The target is the acyl carrier protein of Listeria booriae.

Target sequence: MKNNIDNIIIKAIEKVTRNYNVLELNEDDTLEAFGIKSILLFSFITELESSLNIEFNPIDISPLNFESISAVRLLIKKYVTSI

Starting antibody Fv, numbered sequentially along each chain: VH: QVQLQESGPGLVKPSETLSLTCTVSGGSLDMYRTYGGWIRQPPGKGLEWIGSISPSGTANYNPSLKSRVTISVDTSKNQFSLKMNSMTAADTAVYYCARIKAISQSEDDPNPSSLVLYWGQGTLVTVSS VL: QSALTQPPSVSGAPGQRVAISCTGSSAITGADFVAHWYQQLPRTAPKLLIYGNTFRRSGVPDRFSGSQSGTSASLVITGLQPEDEADYFCQSNDHSLNALVFGTGTKVTVL

Folding the sequences together gives this model.
């Protein structure tokens, strides 16, 4: 379900950055705009894996897949079959 | 792209019950730290929060209106509703459905702040004999 | 009674700066006064501009800014434009009543 994915993304942003002011996830938003840079990106990826109970294939861990909220949504969809 | 649409009668007789429904599209009611809400504005006047409801059905009401207001939610239809009893001319207003979001300054914030993230277009409800 | 007080009106010429104050009672301004700001264009629903005292919502021009100090919050519009003519409301929470509280509203007129 799309809103479950977004809820997981928002919770991961909050946990990694301690930014509890995330209102909404717009398609063109970058992770940097939420405070996820450099080393925090690795923590964000780890938090997504933990929350989703998955392991991303290393080939999927690339700058392109984490450049925007829309890219992150698409990546997560590859690993979850919905519900 | 979240959209809110109010539906219900625009004219209510004195002493009758107002019944409004808000239909949410482009997003789920079960959004993180987000509530359904109702806010009204008498013509040419300010905004008054009526109440809010969680996706699980826990409602919270403006104390000045609480005795005659009921808010409910139907997550299967992605809708929430307002019933307001004993309407009078003083209740004539534009009624907005709303998505209300809670934000915090820290993980342990005992008093999160709530704001209105999305507003419906509003529907004028006139109370007249 | 809600006590978020705003001036009834402010005005400025195009290009000028206007500021709108929002002053709360102790019940609202307690330890952590947090204000949010909405613009209401004529005959439209309000829309969120500034939240958490200082954060601009996505798509809001940088000429809108917010600040907070003590019992007061402020919305500032620099480089005033004709399309900024609207009603502006601050909003906070009364935590003792678990309620959303709106300010009295300010009409901005562009001369």

Every structure and every effect on binding described here comes from computational prediction, and none has been measured.

## Round 1: position 117

We begin with heavy-chain L117R, and predicted binding is much weaker. The leucine, in CDR-H3, rests against target L23, whereas the arginine variant cannot be placed reliably on the target. A long, charged side chain is probably a poor partner for that hydrophobic residue. The starting design remains the incumbent.

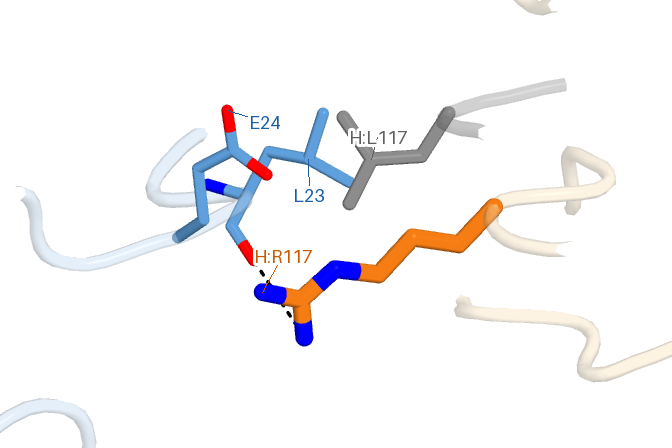
Heavy-chain L117R beside target L23 and E24, with the old side chain in gray, the new one in orange and the target's residues in blue. In every panel, a dashed line is a polar contact in that particular model; the text goes by what most predictions agree on, which may be fewer bonds.

## Round 2: two heavy-chain loops

With heavy-chain G27S/S28A/I103L, the modelled interface improves. In CDR-H1, position 27 has no lasting contact before or after, and A28 still touches target N3 but loses the serine's hydrogen bond. In CDR-H3, L103 keeps the isoleucine's contact with target N21 and also reaches L23.

Light-chain L48 and R57 now meet target L23 too, and heavy-chain R33 gains a salt bridge to target E14. Fuller burial of L23 may help, though we cannot credit any single mutation. All three go into the new incumbent.

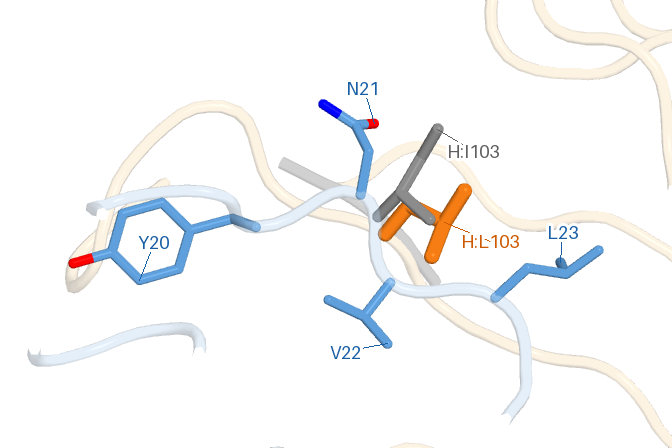
Heavy-chain I103L with target Y20, N21, V22 and L23.

## Round 3: two tyrosines and an arginine

Heavy-chain Y32K with light-chain Y51N/R57Y is predicted to bind far worse, and no dependable pose emerges. Look at what is replaced. Heavy-chain Y32 lies along target N7, I10, K11 and E14 on a helix, hydrogen bonding to E14 and, through its backbone, to N7. Light-chain Y51 and R57 both touch target L23, and the arginine forms a salt bridge with E24. Any of these substitutions could be responsible, and we keep none.

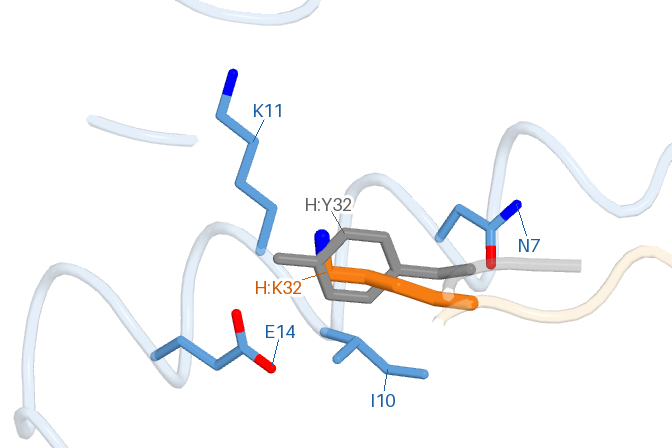
Heavy-chain Y32K with target N7, I10, K11 and E14.

## Round 4: position 30

Heavy-chain D30I makes predicted binding weaker. The aspartate has a backbone hydrogen bond to target N7, while the isoleucine only grazes that residue. Heavy-chain L103 also loses target L23. Why would a side chain affect a backbone bond? Perhaps the branched, hydrophobic isoleucine shifts CDR-H1 on this polar surface. We keep D30.

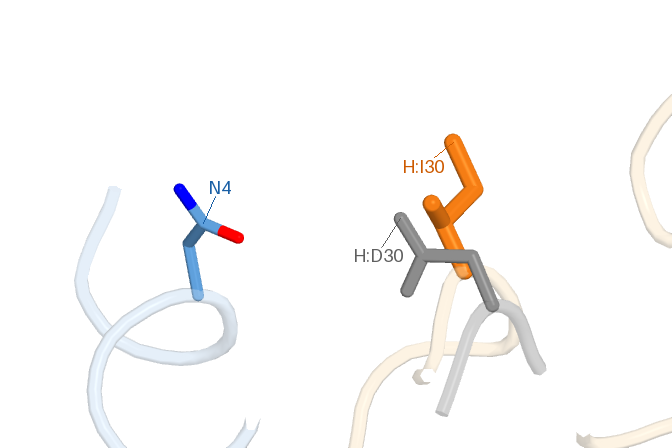
Heavy-chain D30I near target N4.

## Round 5: position 57

Under light-chain R57L, the modelled interface deteriorates sharply. This CDR-L2 position loses its salt bridge to target E24, and the leucine hardly reaches L23. Light-chain L48 comes off L23 as well, and heavy-chain S104 loses its backbone hydrogen bond with target Y20.

New contacts from heavy-chain M31 to target N3 and from heavy-chain K101 to the target V22 backbone do not compensate. Arginine's reach and charge both seem to matter, and it stays.

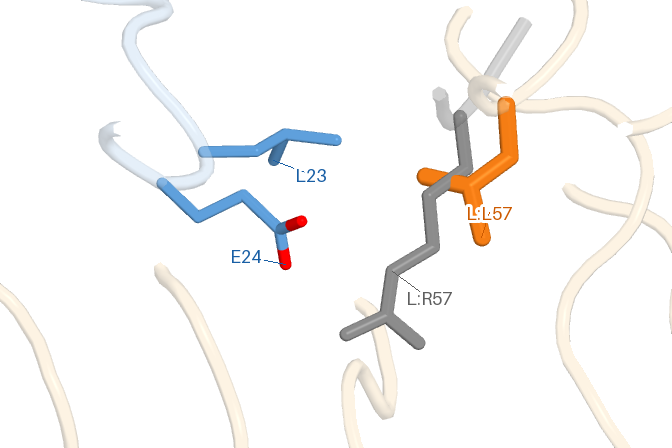
Light-chain R57L with target L23 and E24.

## Round 6: positions 30, 32 and 103

Next comes heavy-chain D30F/Y32D/L103T, for which predicted binding is far weaker. There is no trustworthy pose, so we reason from the old contacts. D30 bonded to target N7, L103 covered target N21 and L23, and Y32 lay on the helix. An aspartate at 32 might repel target E14, and threonine at 103 offers less hydrophobic surface. The incumbent stands.

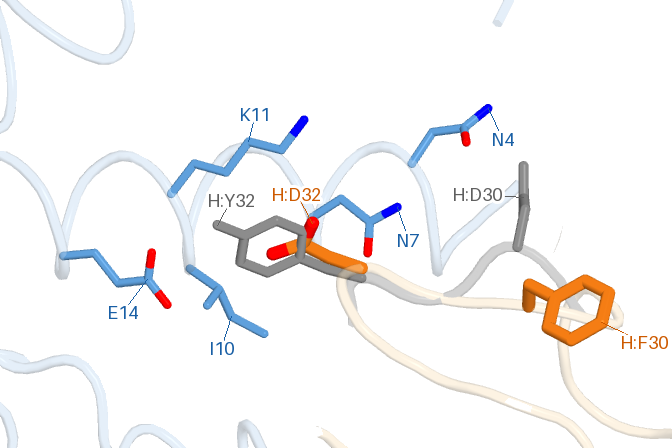
Heavy-chain D30F/Y32D, laid onto the earlier design's pose, with target N4, N7, I10, K11 and E14.

## Round 7: a glycine and a lysine

Heavy-chain L117G with light-chain R57K is predicted to bind much worse, leaving the complex uncertain. Glycine removes a side chain that sat against target L23. Lysine keeps the charge that paired with target E24, but lacks arginine's broad hydrogen-bonding group. We cannot tell whether lysine alone would be tolerated, and the pair is dropped.

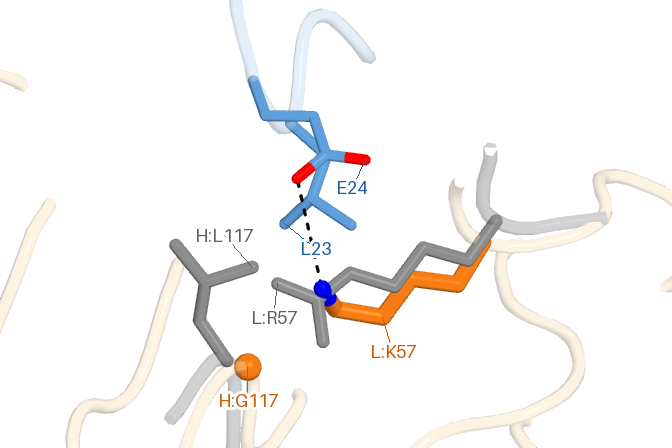
Heavy-chain L117G and light-chain R57K with target L23 and E24.

## Round 8: positions 27, 117 and 57

When heavy-chain S27N/L117F joins light-chain R57I, the modelled interface deteriorates severely, again without a credible pose. S27 had no stable contact to lose. Phenylalanine is hydrophobic but may be too bulky for leucine's place against target L23, and isoleucine cannot form the salt bridge to target E24. Nothing is carried forward.

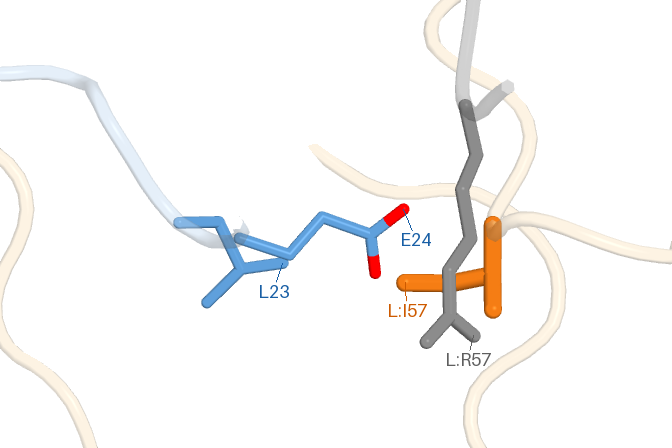
Light-chain R57I with target L23 and E24.

## Round 9: positions 32 and 103

Heavy-chain Y32R/L103M is predicted to bind worse. The arginine preserves much of the tyrosine's footprint, including the backbone bond to target N7, and forms a salt bridge with target E14. However, it also puts positive charge beside target K11.

Meanwhile, M103 touches target N21 but misses L23, as do light-chain L48 and R57. Heavy-chain M31 picks up target N7, but the heavy-chain S104 bond to target Y20 disappears. Repulsion and a less covered L23 could both contribute, and the incumbent is unchanged.

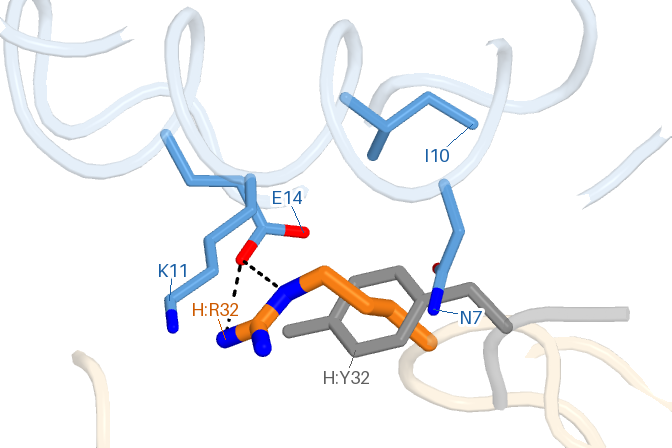
Heavy-chain Y32R with target N7, I10, K11 and E14.

## Round 10: positions 34 and 51

For heavy-chain T34V with light-chain Y51W, predicted binding is stronger. Position 34 makes no persistent target contact either way. At framework position 51, the incumbent's tyrosine touches only target L23, while tryptophan spans N21 and L23.

Heavy-chain K101 gains a hydrogen bond to the target V22 backbone, although heavy-chain Y118 loses its bond to target E24 and light-chain R57 slips off L23. The larger ring is a plausible explanation, but valine could act indirectly. Both mutations enter the incumbent.

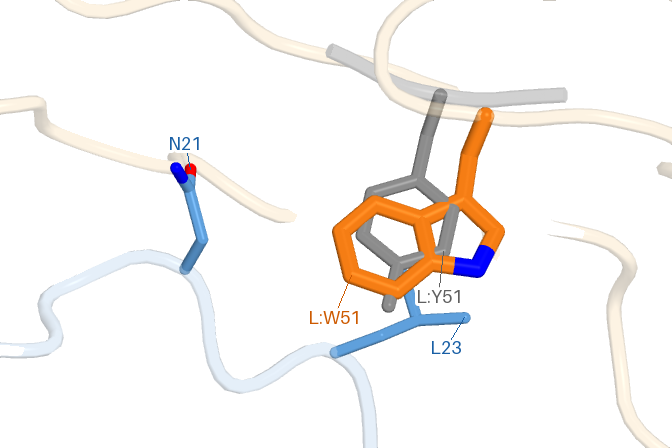
Light-chain Y51W with target N21 and L23.

## Round 11: positions 32 and 117

Heavy-chain Y32K/L117N gives much weaker predicted binding and no reliable placement. Lysine removes the ring from the target helix and may bring like charge near target K11. Asparagine puts a polar group where leucine met target L23. Either could be costly, and neither is kept.

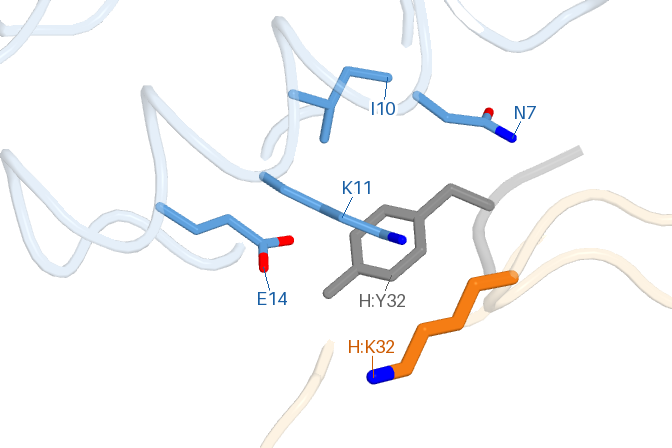
Heavy-chain Y32K, laid onto the earlier design's pose, with target N7, I10, K11 and E14.

## Round 12: position 58

Light-chain S58T leaves predicted binding about the same. The serine only brushes target N26, while threonine sits against it and makes a hydrogen bond. So an added contact need not bring a gain, perhaps because water serves this polar residue equally well. The incumbent retains serine.

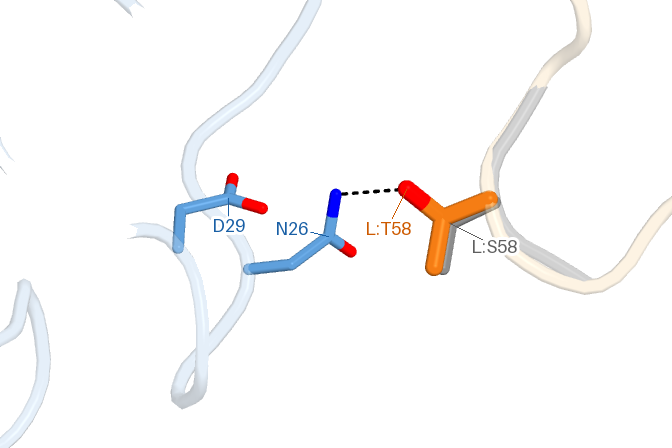
Light-chain S58T with target N26 and D29.

## Round 13: two acidic side chains

With heavy-chain Y32E/L103D, the design is predicted to bind far worse, and its pose is unresolved. Glutamate replaces the ring that hydrogen bonded to target E14, inviting repulsion. Aspartate replaces a leucine lying against target N21, near hydrophobic L23. Both charges look ill suited, and we discard the pair.

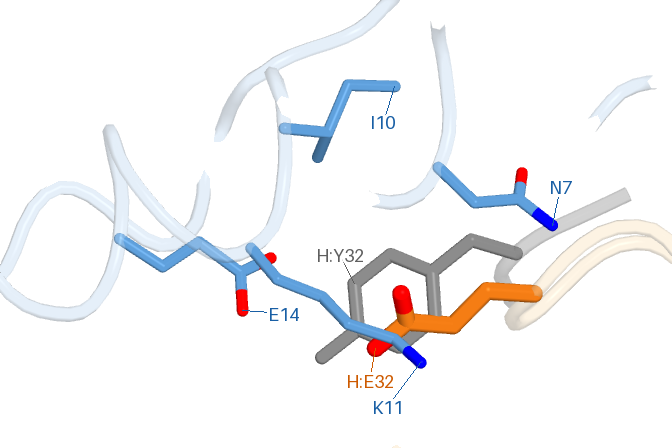
Heavy-chain Y32E, laid onto the earlier design's pose, with target N7, I10, K11 and E14.

## Round 14: positions 104 and 106

The modelled interface holds roughly level under heavy-chain S104A/S106D. Alanine loses the serine's backbone-to-backbone hydrogen bond with target Y20 and only skims Y20 and N21. Position 106 is barely in contact with Y20 before or after. That bond appears dispensable in this combination, but the incumbent stays.

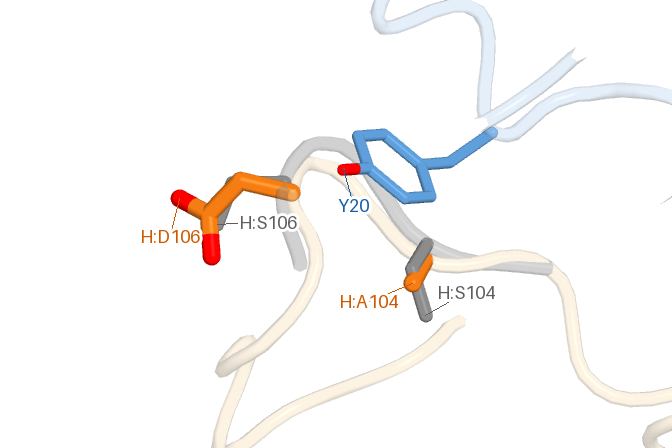
Heavy-chain S104A/S106D with target Y20.

## Round 15: position 104

Heavy-chain S104G is predicted to bind better. Glycine keeps the backbone bond with target Y20, while heavy-chain E107 loses its contact with Y20 and its salt bridge to target R18. These contacts do not explain the gain. Possibly glycine lets CDR-H3 adopt a shape less accessible to serine or alanine. This becomes the incumbent.

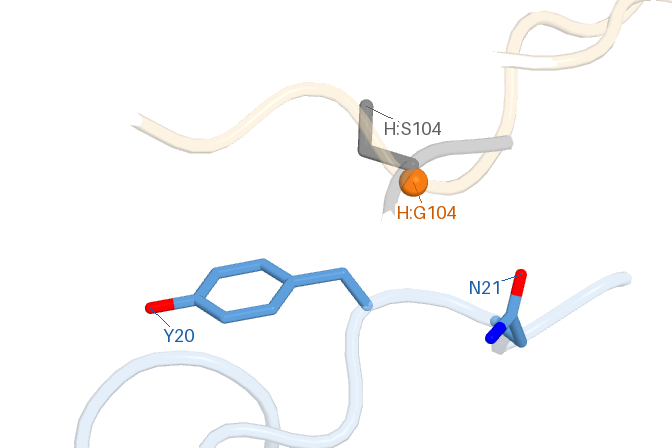
Heavy-chain S104G with target Y20 and N21.

## Round 16: position 108

After heavy-chain D108L, predicted binding is essentially unchanged. The aspartate forms a salt bridge with target R18, and the leucine has no consistent target contact. That bridge seems to contribute little, perhaps because it is exposed to water. We keep D108.

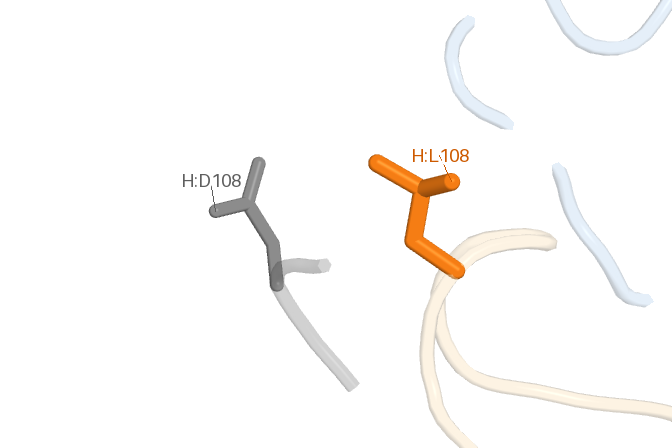
Heavy-chain D108L, with the old binder laid onto the new pose and no target residue close enough to be drawn.

## What the target asks of a binder

The best design is the incumbent from round 15, carrying heavy-chain G27S/S28A/T34V/I103L/S104G and light-chain Y51W. It is predicted to bind far better than the starting design, with a confidently modelled interface.

Final sequence: VH: QVQLQESGPGLVKPSETLSLTCTVSGSALDMYRVYGGWIRQPPGKGLEWIGSISPSGTANYNPSLKSRVTISVDTSKNQFSLKMNSMTAADTAVYYCARIKALGQSEDDPNPSSLVLYWGQGTLVTVSS VL: QSALTQPPSVSGAPGQRVAISCTGSSAITGADFVAHWYQQLPRTAPKLLIWGNTFRRSGVPDRFSGSQSGTSASLVITGLQPEDEADYFCQSNDHSLNALVFGTGTKVTVL

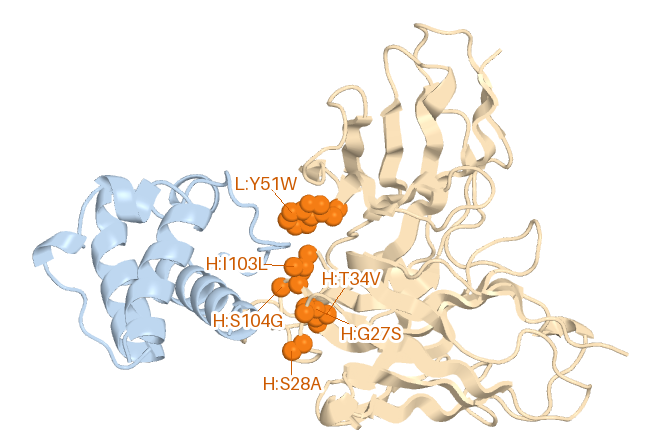
The whole final complex, with the target in pale blue, the binder in pale orange and the side chains that differ from the start as orange spheres.

The predictions favor a snug, largely hydrophobic enclosure around target L23, built from heavy-chain K101, L103, L115 and L117 and light-chain L48 and W51. Next to it, they favor light-chain R57 paired with target E24, and glycine at heavy-chain 104, its backbone bonded to target Y20.

On the target helix, they favor heavy-chain Y32 lying across N7, I10, K11 and E14, with heavy-chain D30 bonding to N3 and N7 and heavy-chain R33 pairing with E14. Contacts with target R18 and N26 appear to matter little.

The clearest things to avoid are arginine at heavy-chain 117, leucine at light-chain 57 and isoleucine at heavy-chain 30, each of which weakens predicted binding on its own. Charged replacements for heavy-chain Y32 also look unfavorable, though they are only ever tested alongside other mutations.